User: The target is a nucleoside phosphorylase domain-containing protein from Campylobacterota: MIYIICALKCEAQAFVDKYKLDKSKKNETVTIVVSGVGKQNMQDVASRVVSEMQNDDTILNVGICAGDESFKIGELVDASKHKLTCLDNEISQRGIYTLVDMESDGFLQATKGIKNSYIFKIVSDHFEPQNITKEFAKSLVFNAIDDINRLLKQKAKK
The starting design is a 64-residue minibinder: SESPARRAARRAVEWYFRQGGVTLPQLLSYARSRVRNRDRDDDDDDGGEDWPLMLEILEELEAA

Structure prediction before any mutation:
Amino acid sequence: MIYIICALKCEAQAFVDKYKLDKSKKNETVTIVVSGVGKQNMQDVASRVVSEMQNDDTILNVGICAGDESFKIGELVDASKHKLTCLDNEISQRGIYTLVDMESDGFLQATKGIKNSYIFKIVSDHFEPQNITKEFAKSLVFNAIDDINRLLKQKAKK
Amino acid sequence: SESPARRAARRAVEWYFRQGGVTLPQLLSYARSRVRNRDRDDDDDDGGEDWPLMLEILEELEAA
Repeated sequence: MIYIICALKCEAQAFVDKYKLDKSKKNETVTIVVSGVGKQNMQDVASRVVSEMQNDDTILNVGICAGDESFKIGELVDASKHKLTCLDNEISQRGIYTLVDMESDGFLQATKGIKNSYIFKIVSDHFEPQNITKEFAKSLVFNAIDDINRLLKQKAKK
Repeated sequence: SESPARRAARRAVEWYFRQGGVTLPQLLSYARSRVRNRDRDDDDDDGGEDWPLMLEILEELEAA
């Protein structure tokens, strides 16, 4: 099973729409879960998912993030390859952080010791959070799903 | 001779391309999904875009 945890309903709905899932938000291959915003909400949900996982199951944290101008809007980021800073609030100040989200530290806490755990973020803004609609965020996640699947295949071959 | 509604949909299509990070195939795929799921209750939809009309415009761009 692949468990995909998103903070926002609009992020999760991108997967539901892409995979044509029903109201259960799951099929034989994937289960989509909404945590809510913030480290604690993500940690609580991810911890429950971890308690239900089998050894070969995969757990993902997928959502949008802010990035500096070295990243393109819509760029898919593997958090294992970059410095992702998890903050309690959105920020609009440039020059301090490279990549920022609000949930990833809660996910990391819950998934300690899980072999197949990954954090994928899509850059939504260059520290201009006021410009992001839920529809735009959904479109970014939706457009990244094929690339996420490609990365997962690559990780399984290792 | 383009209607006001179609002109607004064209501006919305242009807005998505100006944000970056989306190709024509990607926006087509998203628009098709939005039209397919138009009767779904999505409480978080805050955009207000006319996806059926945007899809028509995107399909014309694909054919060009």
Where do they meet?

Model: Mainly along the target's helical stretch from Lys134 to Asn143, and near its Lys9 and Asp17. All structures and binding effects here are computed, not measured, and may be mistaken.

User: The first round is Tyr16→Ile/Tyr30→Arg/Asp45→Phe. The binder's Tyr16 rests on target Phe136, Tyr30 lies along Glu135, Lys138, Ser139 and Phe142, and Asp45 sits near Glu135. Tell me if this compromises binding.

Model: Yes, severely, by prediction. No reliable complex forms. Losing the aromatic rings may be responsible, but the substitutions cannot be judged separately.

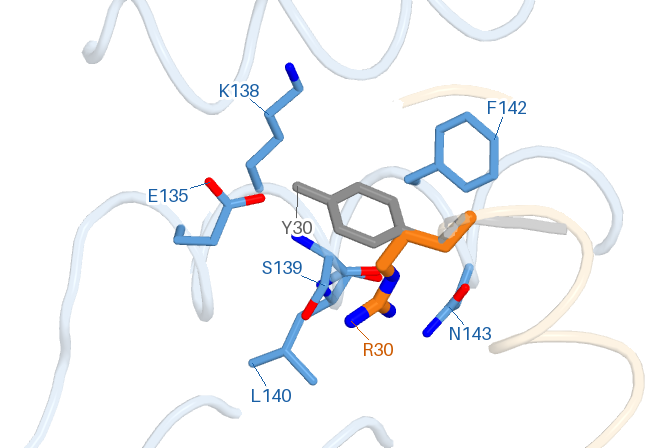
Tyr30→Arg overlaid on the earlier pose near Glu135 and Phe142, with the old side chain gray, the new one orange and target residues blue. Here and below, any dashes link polar atoms that lie close in one sampled model; a bond that most other predictions lack is treated as absent in the text.

User: Binder Ser29, in helix 2, grazes target Phe142. Is Ser29→Asp worse at binding than the incumbent, our best design so far?

Model: No, it is predicted to be better and becomes the incumbent. Aspartate forms a salt bridge with target Lys18 and sits more snugly against Phe142; either could help.

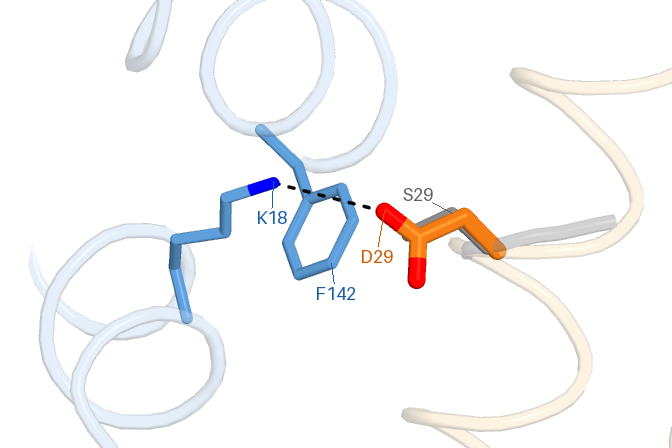
Ser29→Asp beside target Lys18 and Phe142.

User: Arg34, also in helix 2, forms a salt bridge with target Glu135. I'm worried Arg34→Tyr might wreck binding. Should I be?

Model: Yes, binding is predicted to worsen sharply. Tyrosine only brushes the target, and the binder's Tyr30 and Trp51 stop nestling against Glu135. The charge pair probably organizes this patch.

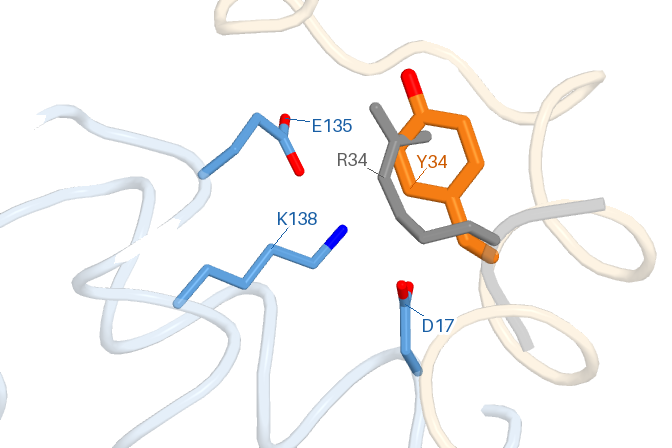
Arg34→Tyr near target Asp17, Glu135 and Lys138.

User: Loop residue Arg40 now just skims target Val16 and Leu21 through Lys23. Is binding diminished with Arg40→Ala?

Model: Yes, predicted binding is diminished. Alanine makes no lasting contact, though such faint interactions hardly explain the loss.

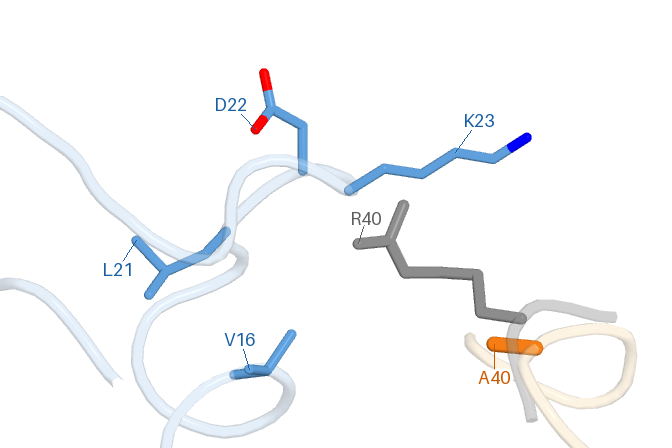
Arg40→Ala near target Val16, Leu21, Asp22 and Lys23.

User: What happens with Tyr30→Glu/Asp42→Glu/Trp51→Ser? Tyr30 hydrogen-bonds to target Glu135, Trp51 leans on that residue from helix 3, and Asp42 grazes Lys9.

Model: Predicted binding gets much weaker, with no dependable placement. Trading rings for an acid and a small side chain around Glu135 plausibly hurts, though no cause is isolated.

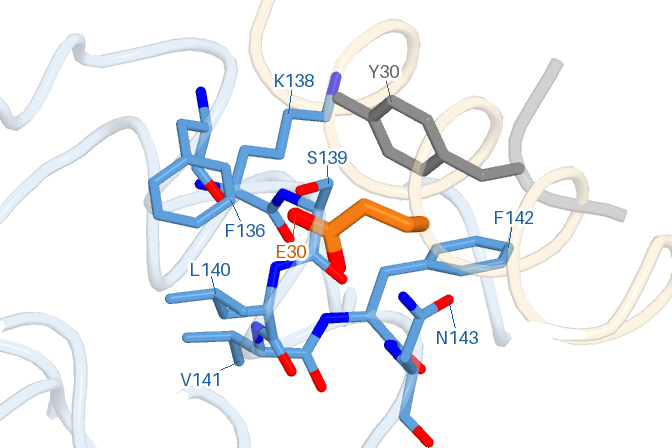
Tyr30→Glu overlaid on the earlier pose near target Lys138, Ser139 and Phe142.

User: Would one anticipate a drop in predicted binding from Arg34→Gln, which replaces the partner of target Glu135?

Model: Yes, far weaker binding is predicted, and the binder's position becomes uncertain. Glutamine is long and polar but neutral, suggesting that the positive charge matters.

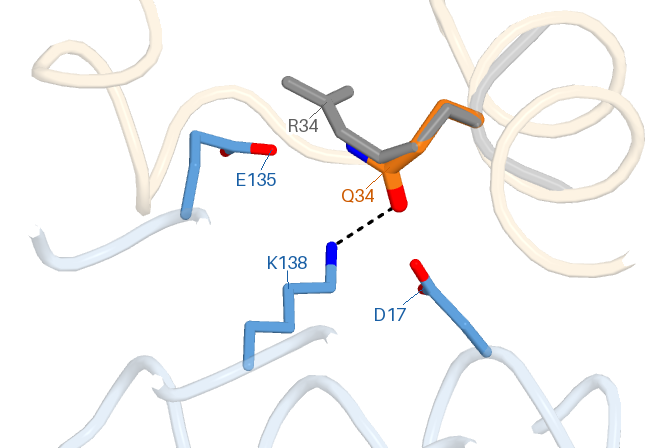
Arg34→Gln near target Asp17, Glu135 and Lys138.

User: Arg36, in helix 2, sits near the like-charged target Lys20. Tell me if Arg36→Glu compromises binding.

Model: No, predicted binding is about the same, so the incumbent stays. Glutamate scarcely reaches Lys20, and charge seems unimportant at this edge.

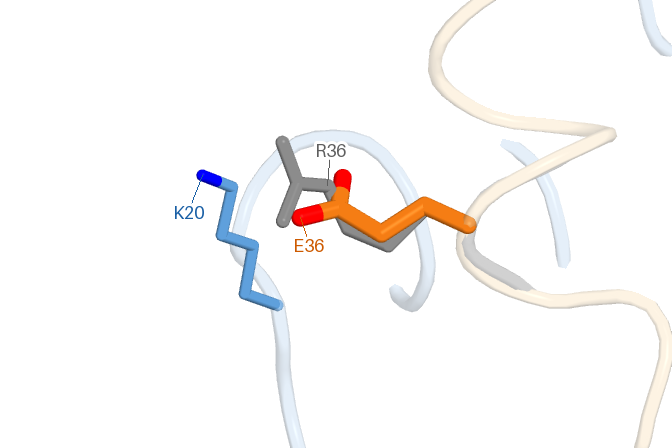
Arg36→Glu beside target Lys20.

User: Tyr16, in helix 1, rests on target Phe136. Is Tyr16→Val worse than the incumbent?

Model: Yes, far worse in the prediction, with no settled binding arrangement. Valine is hydrophobic but probably too short to replace a ring against Phe136.

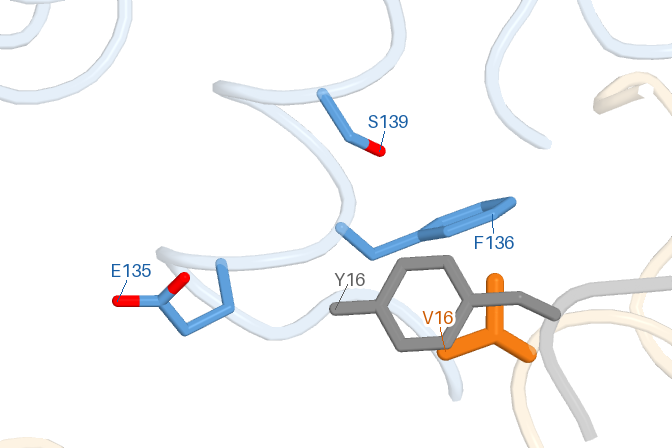
Tyr16→Val near target Glu135, Phe136 and Ser139.

User: Asp29 pairs with target Lys18, Tyr30 spans Glu135 to Phe142, and Arg36 neighbours Lys20. Should I worry about Asp29→Ser/Tyr30→Ser/Arg36→Gly?

Model: Yes, predicted binding collapses and no convincing complex remains. The starting design tolerates Ser29, so suspicion falls on the missing ring or on glycine loosening the helix.

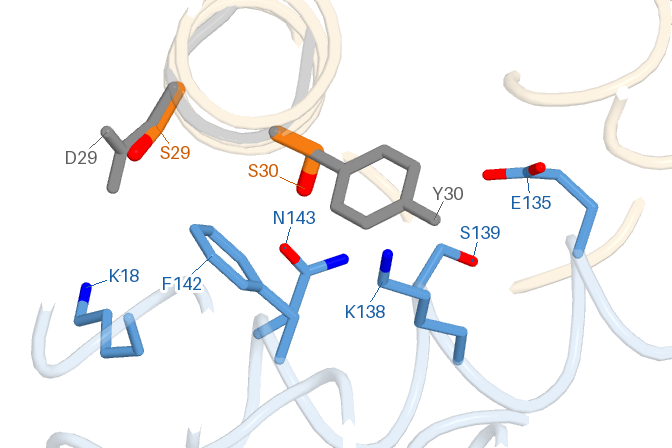
Tyr30→Ser and Asp29→Ser overlaid on the earlier pose near target Lys18, Glu135 and Phe142.

User: Asp29 touches target Phe142 as well as Lys18. Is binding diminished with Asp29→Val?

Model: No, it is predicted to be undiminished, and Asp29 stays. Valine gives up the salt bridge but keeps the Phe142 contact, which may be what counts here.

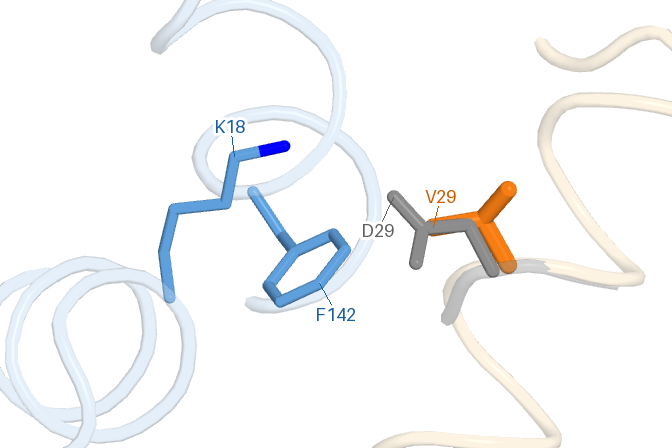
Asp29→Val beside target Lys18 and Phe142.

User: What happens with Tyr16→Asp/Tyr30→Glu/Asp41→Leu? The tyrosines cover target Phe136 and the Glu135 to Phe142 stretch, while Asp41 has no regular partner.

Model: Modelled binding gets much weaker, without a trustworthy pose. Acids likely make poor covers for phenylalanines, although no single substitution can be blamed.

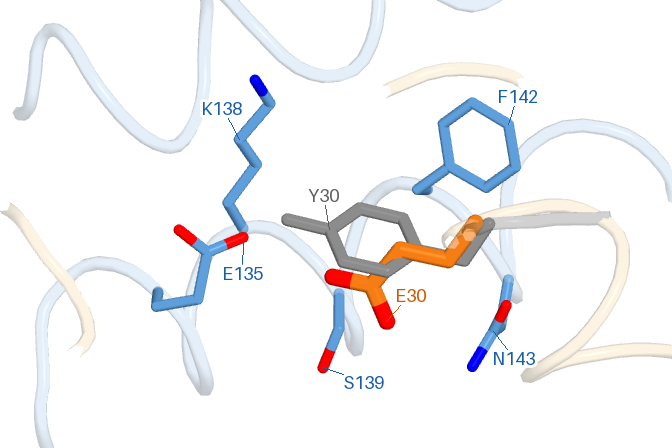
Tyr30→Glu overlaid on the earlier pose near target Glu135, Lys138 and Phe142.

User: Arg34 lies near target Lys138 while pairing with Glu135. Would one anticipate Arg34→Glu falling below the incumbent in predicted binding?

Model: Yes, much weaker binding is predicted, and the binder finds no clear position. Any attraction to Lys138 apparently cannot make up for losing the Glu135 pairing.

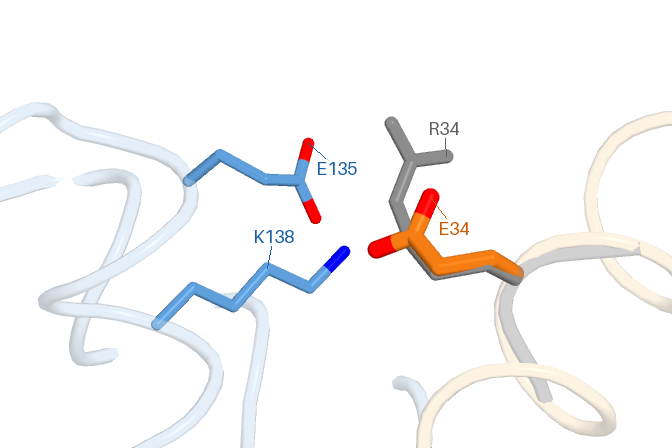
Arg34→Glu overlaid on the earlier pose near target Glu135 and Lys138.

User: Gln19 lies against target Phe136, Gly20 brushes Ile73, and Asn37 brushes Asp17. Tell me if Gln19→Tyr/Gly20→Ala/Asn37→Asp compromises binding.

Model: Yes, predicted binding is badly compromised, leaving no reliable fit. Crowding at Phe136, a strained loop or repulsion from Asp17 could each contribute.

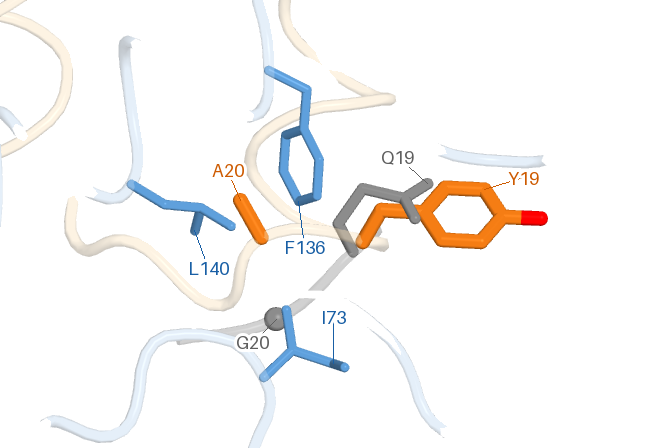
Gln19→Tyr and Gly20→Ala overlaid on the earlier pose near target Ile73, Phe136 and Leu140.

User: Loop residue Asp45 sits near the target's acidic Glu135. Is Asp45→Leu worse than the incumbent?

Model: No, it is predicted to be far better and becomes the incumbent. Leucine settles against target Lys134, Glu135 and Lys138, while binder Asp42 gains a salt bridge to Lys138. Leucine probably removes repulsion and covers the hydrocarbon stems of those charged side chains.

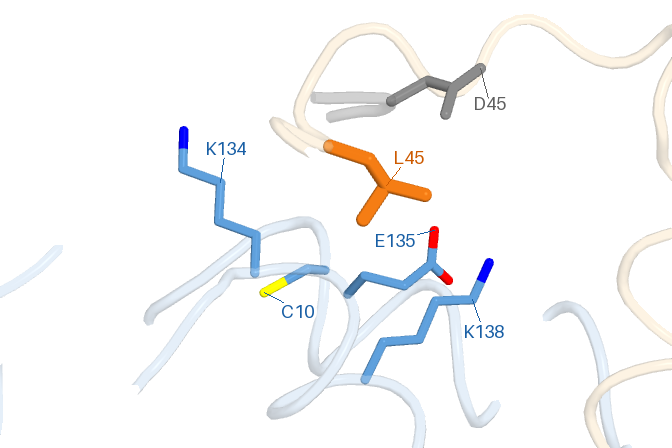
Asp45→Leu among target Cys10, Lys134, Glu135 and Lys138.

User: Loop residue Val22 just reaches target Asn143. I'm worried Val22→Ile might wreck binding. Should I be?

Model: No, it seems to leave predicted binding alone, and the incumbent stays. Isoleucine meets Asn143 more fully, but binder Asp42 loses its bridge to Lys138, perhaps cancelling any gain.

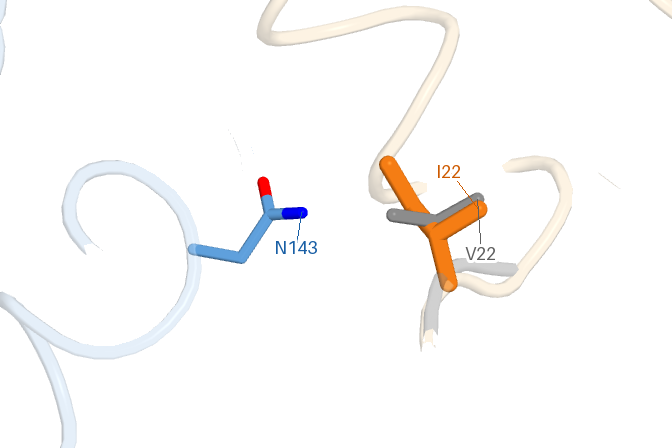
Val22→Ile beside target Asn143.

User: Trp15, in helix 1, rests on target Phe136. Is binding diminished with Trp15→Tyr?

Model: Yes, diminished in the prediction. Tyrosine keeps that contact and hydrogen-bonds to the target's Asn131 backbone, but binder Trp51 loses a hydrogen bond to Glu135. The larger ring may support this region better.

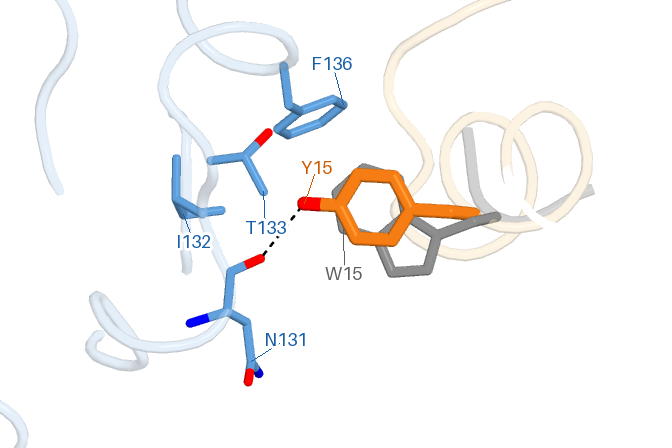
Trp15→Tyr near target Asn131, Thr133 and Phe136.

User: What happens with Val22→Leu/Leu28→Ala/Asp44→Tyr? Val22 grazes target Asn143, Leu28 has no steady partner, and loop residue Asp44 touches Lys9, Cys10 and Lys134, forming a salt bridge with the last.

Model: Predicted binding improves, making this the incumbent. Leu22 contacts target Ser139 and Asn143, while Tyr44 lies against Lys9, Cys10 and Gln13 and hydrogen-bonds to Lys138. Ala28 stays off the interface, and binder Gln26 gains a hydrogen bond to Asn143. Broader coverage may outweigh the lost salt bridges of Asp42 and Asp44, but no single substitution can be credited.

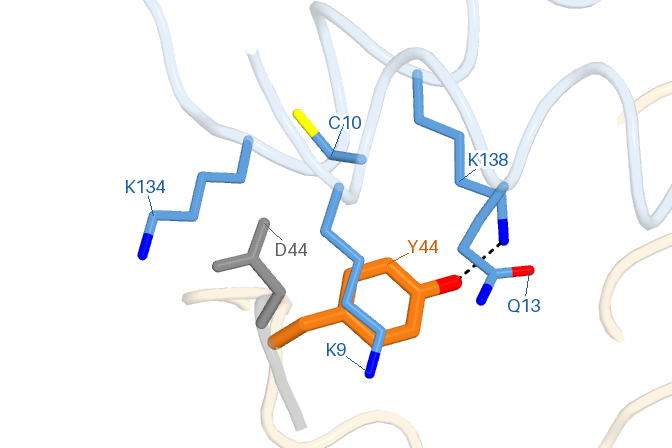
Asp44→Tyr among target Lys9, Cys10, Gln13, Lys134 and Lys138.

User: Gly20, in the loop after helix 1, only skims target Ile73. Would one anticipate a loss of predicted binding from Gly20→Asn?

Model: Yes, far weaker binding is predicted, with no well-defined complex. Contacts don't explain this; the turn may need glycine's flexibility or small size.

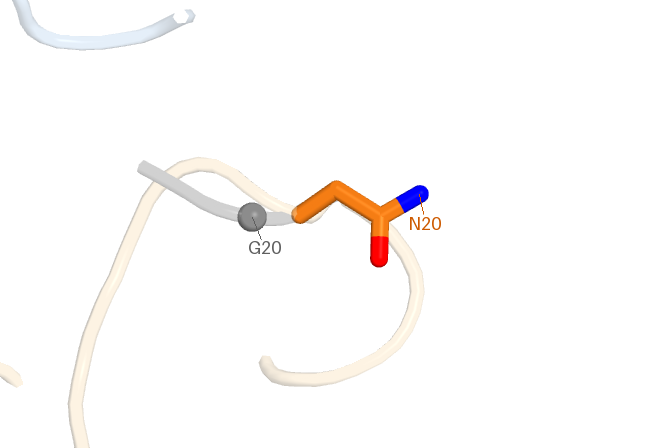
Gly20→Asn, with no target residue close enough to be drawn.

User: Leu22 touches target Ser139 and Asn143, Arg36 is near Lys20, and Trp51 hydrogen-bonds to Glu135. Tell me if Leu22→Ile/Arg36→Tyr/Trp51→Phe compromises binding.

Model: Yes, greatly, by prediction. Ile22 loses Ser139, Tyr36 finds no partner, and Phe51 touches Glu135 but cannot hydrogen-bond to it. Binder Gln26 also loses its bond to Asn143. These losses may add up, though their shares are unknown.

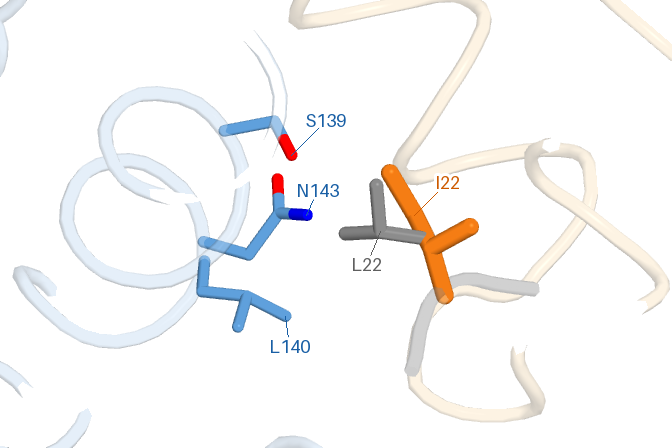
Leu22→Ile near target Ser139, Leu140 and Asn143.

User: Which design is best overall?

Model: The incumbent, carrying Val22→Leu/Leu28→Ala/Ser29→Asp/Asp44→Tyr/Asp45→Leu, is predicted to bind far better than the start: SESPARRAARRAVEWYFRQGGLTLPQLADYARSRVRNRDRDDDYLDGGEDWPLMLEILEELEAA

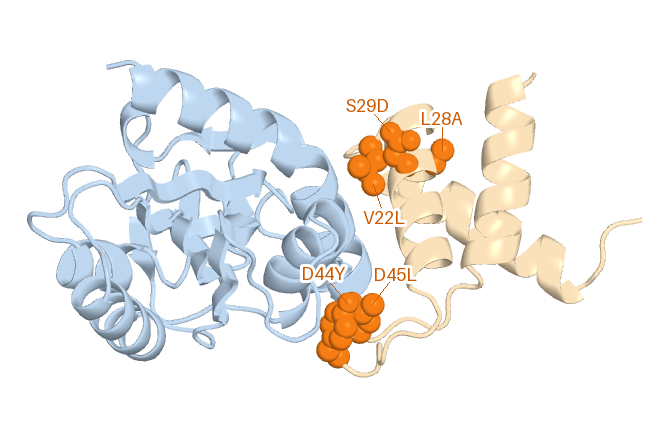
The final complex, with the target pale blue, the binder pale orange and the changed side chains as orange spheres.

User: What does this target want from a binder?

Model: The predictions favor large aromatics against target Phe136, namely binder Trp15 and Tyr16. Around target Glu135 they favor a positive partner, Arg34, and leucine rather than an acid at binder position 45. Tyr30 and Trp51 offer rings and hydrogen bonds there and look worth keeping, though neither is changed alone.

Target Phe142 accepts aspartate or valine at binder position 29. Leu22 and Tyr44 extend the interface toward the target's Asn143 and Lys9, with support only as part of a combination.

The predictions argue against shrinking the aromatics, neutralizing or reversing Arg34, trimming Arg40 to alanine, or replacing Gly20. Binder position 36, by contrast, appears to accept either charge.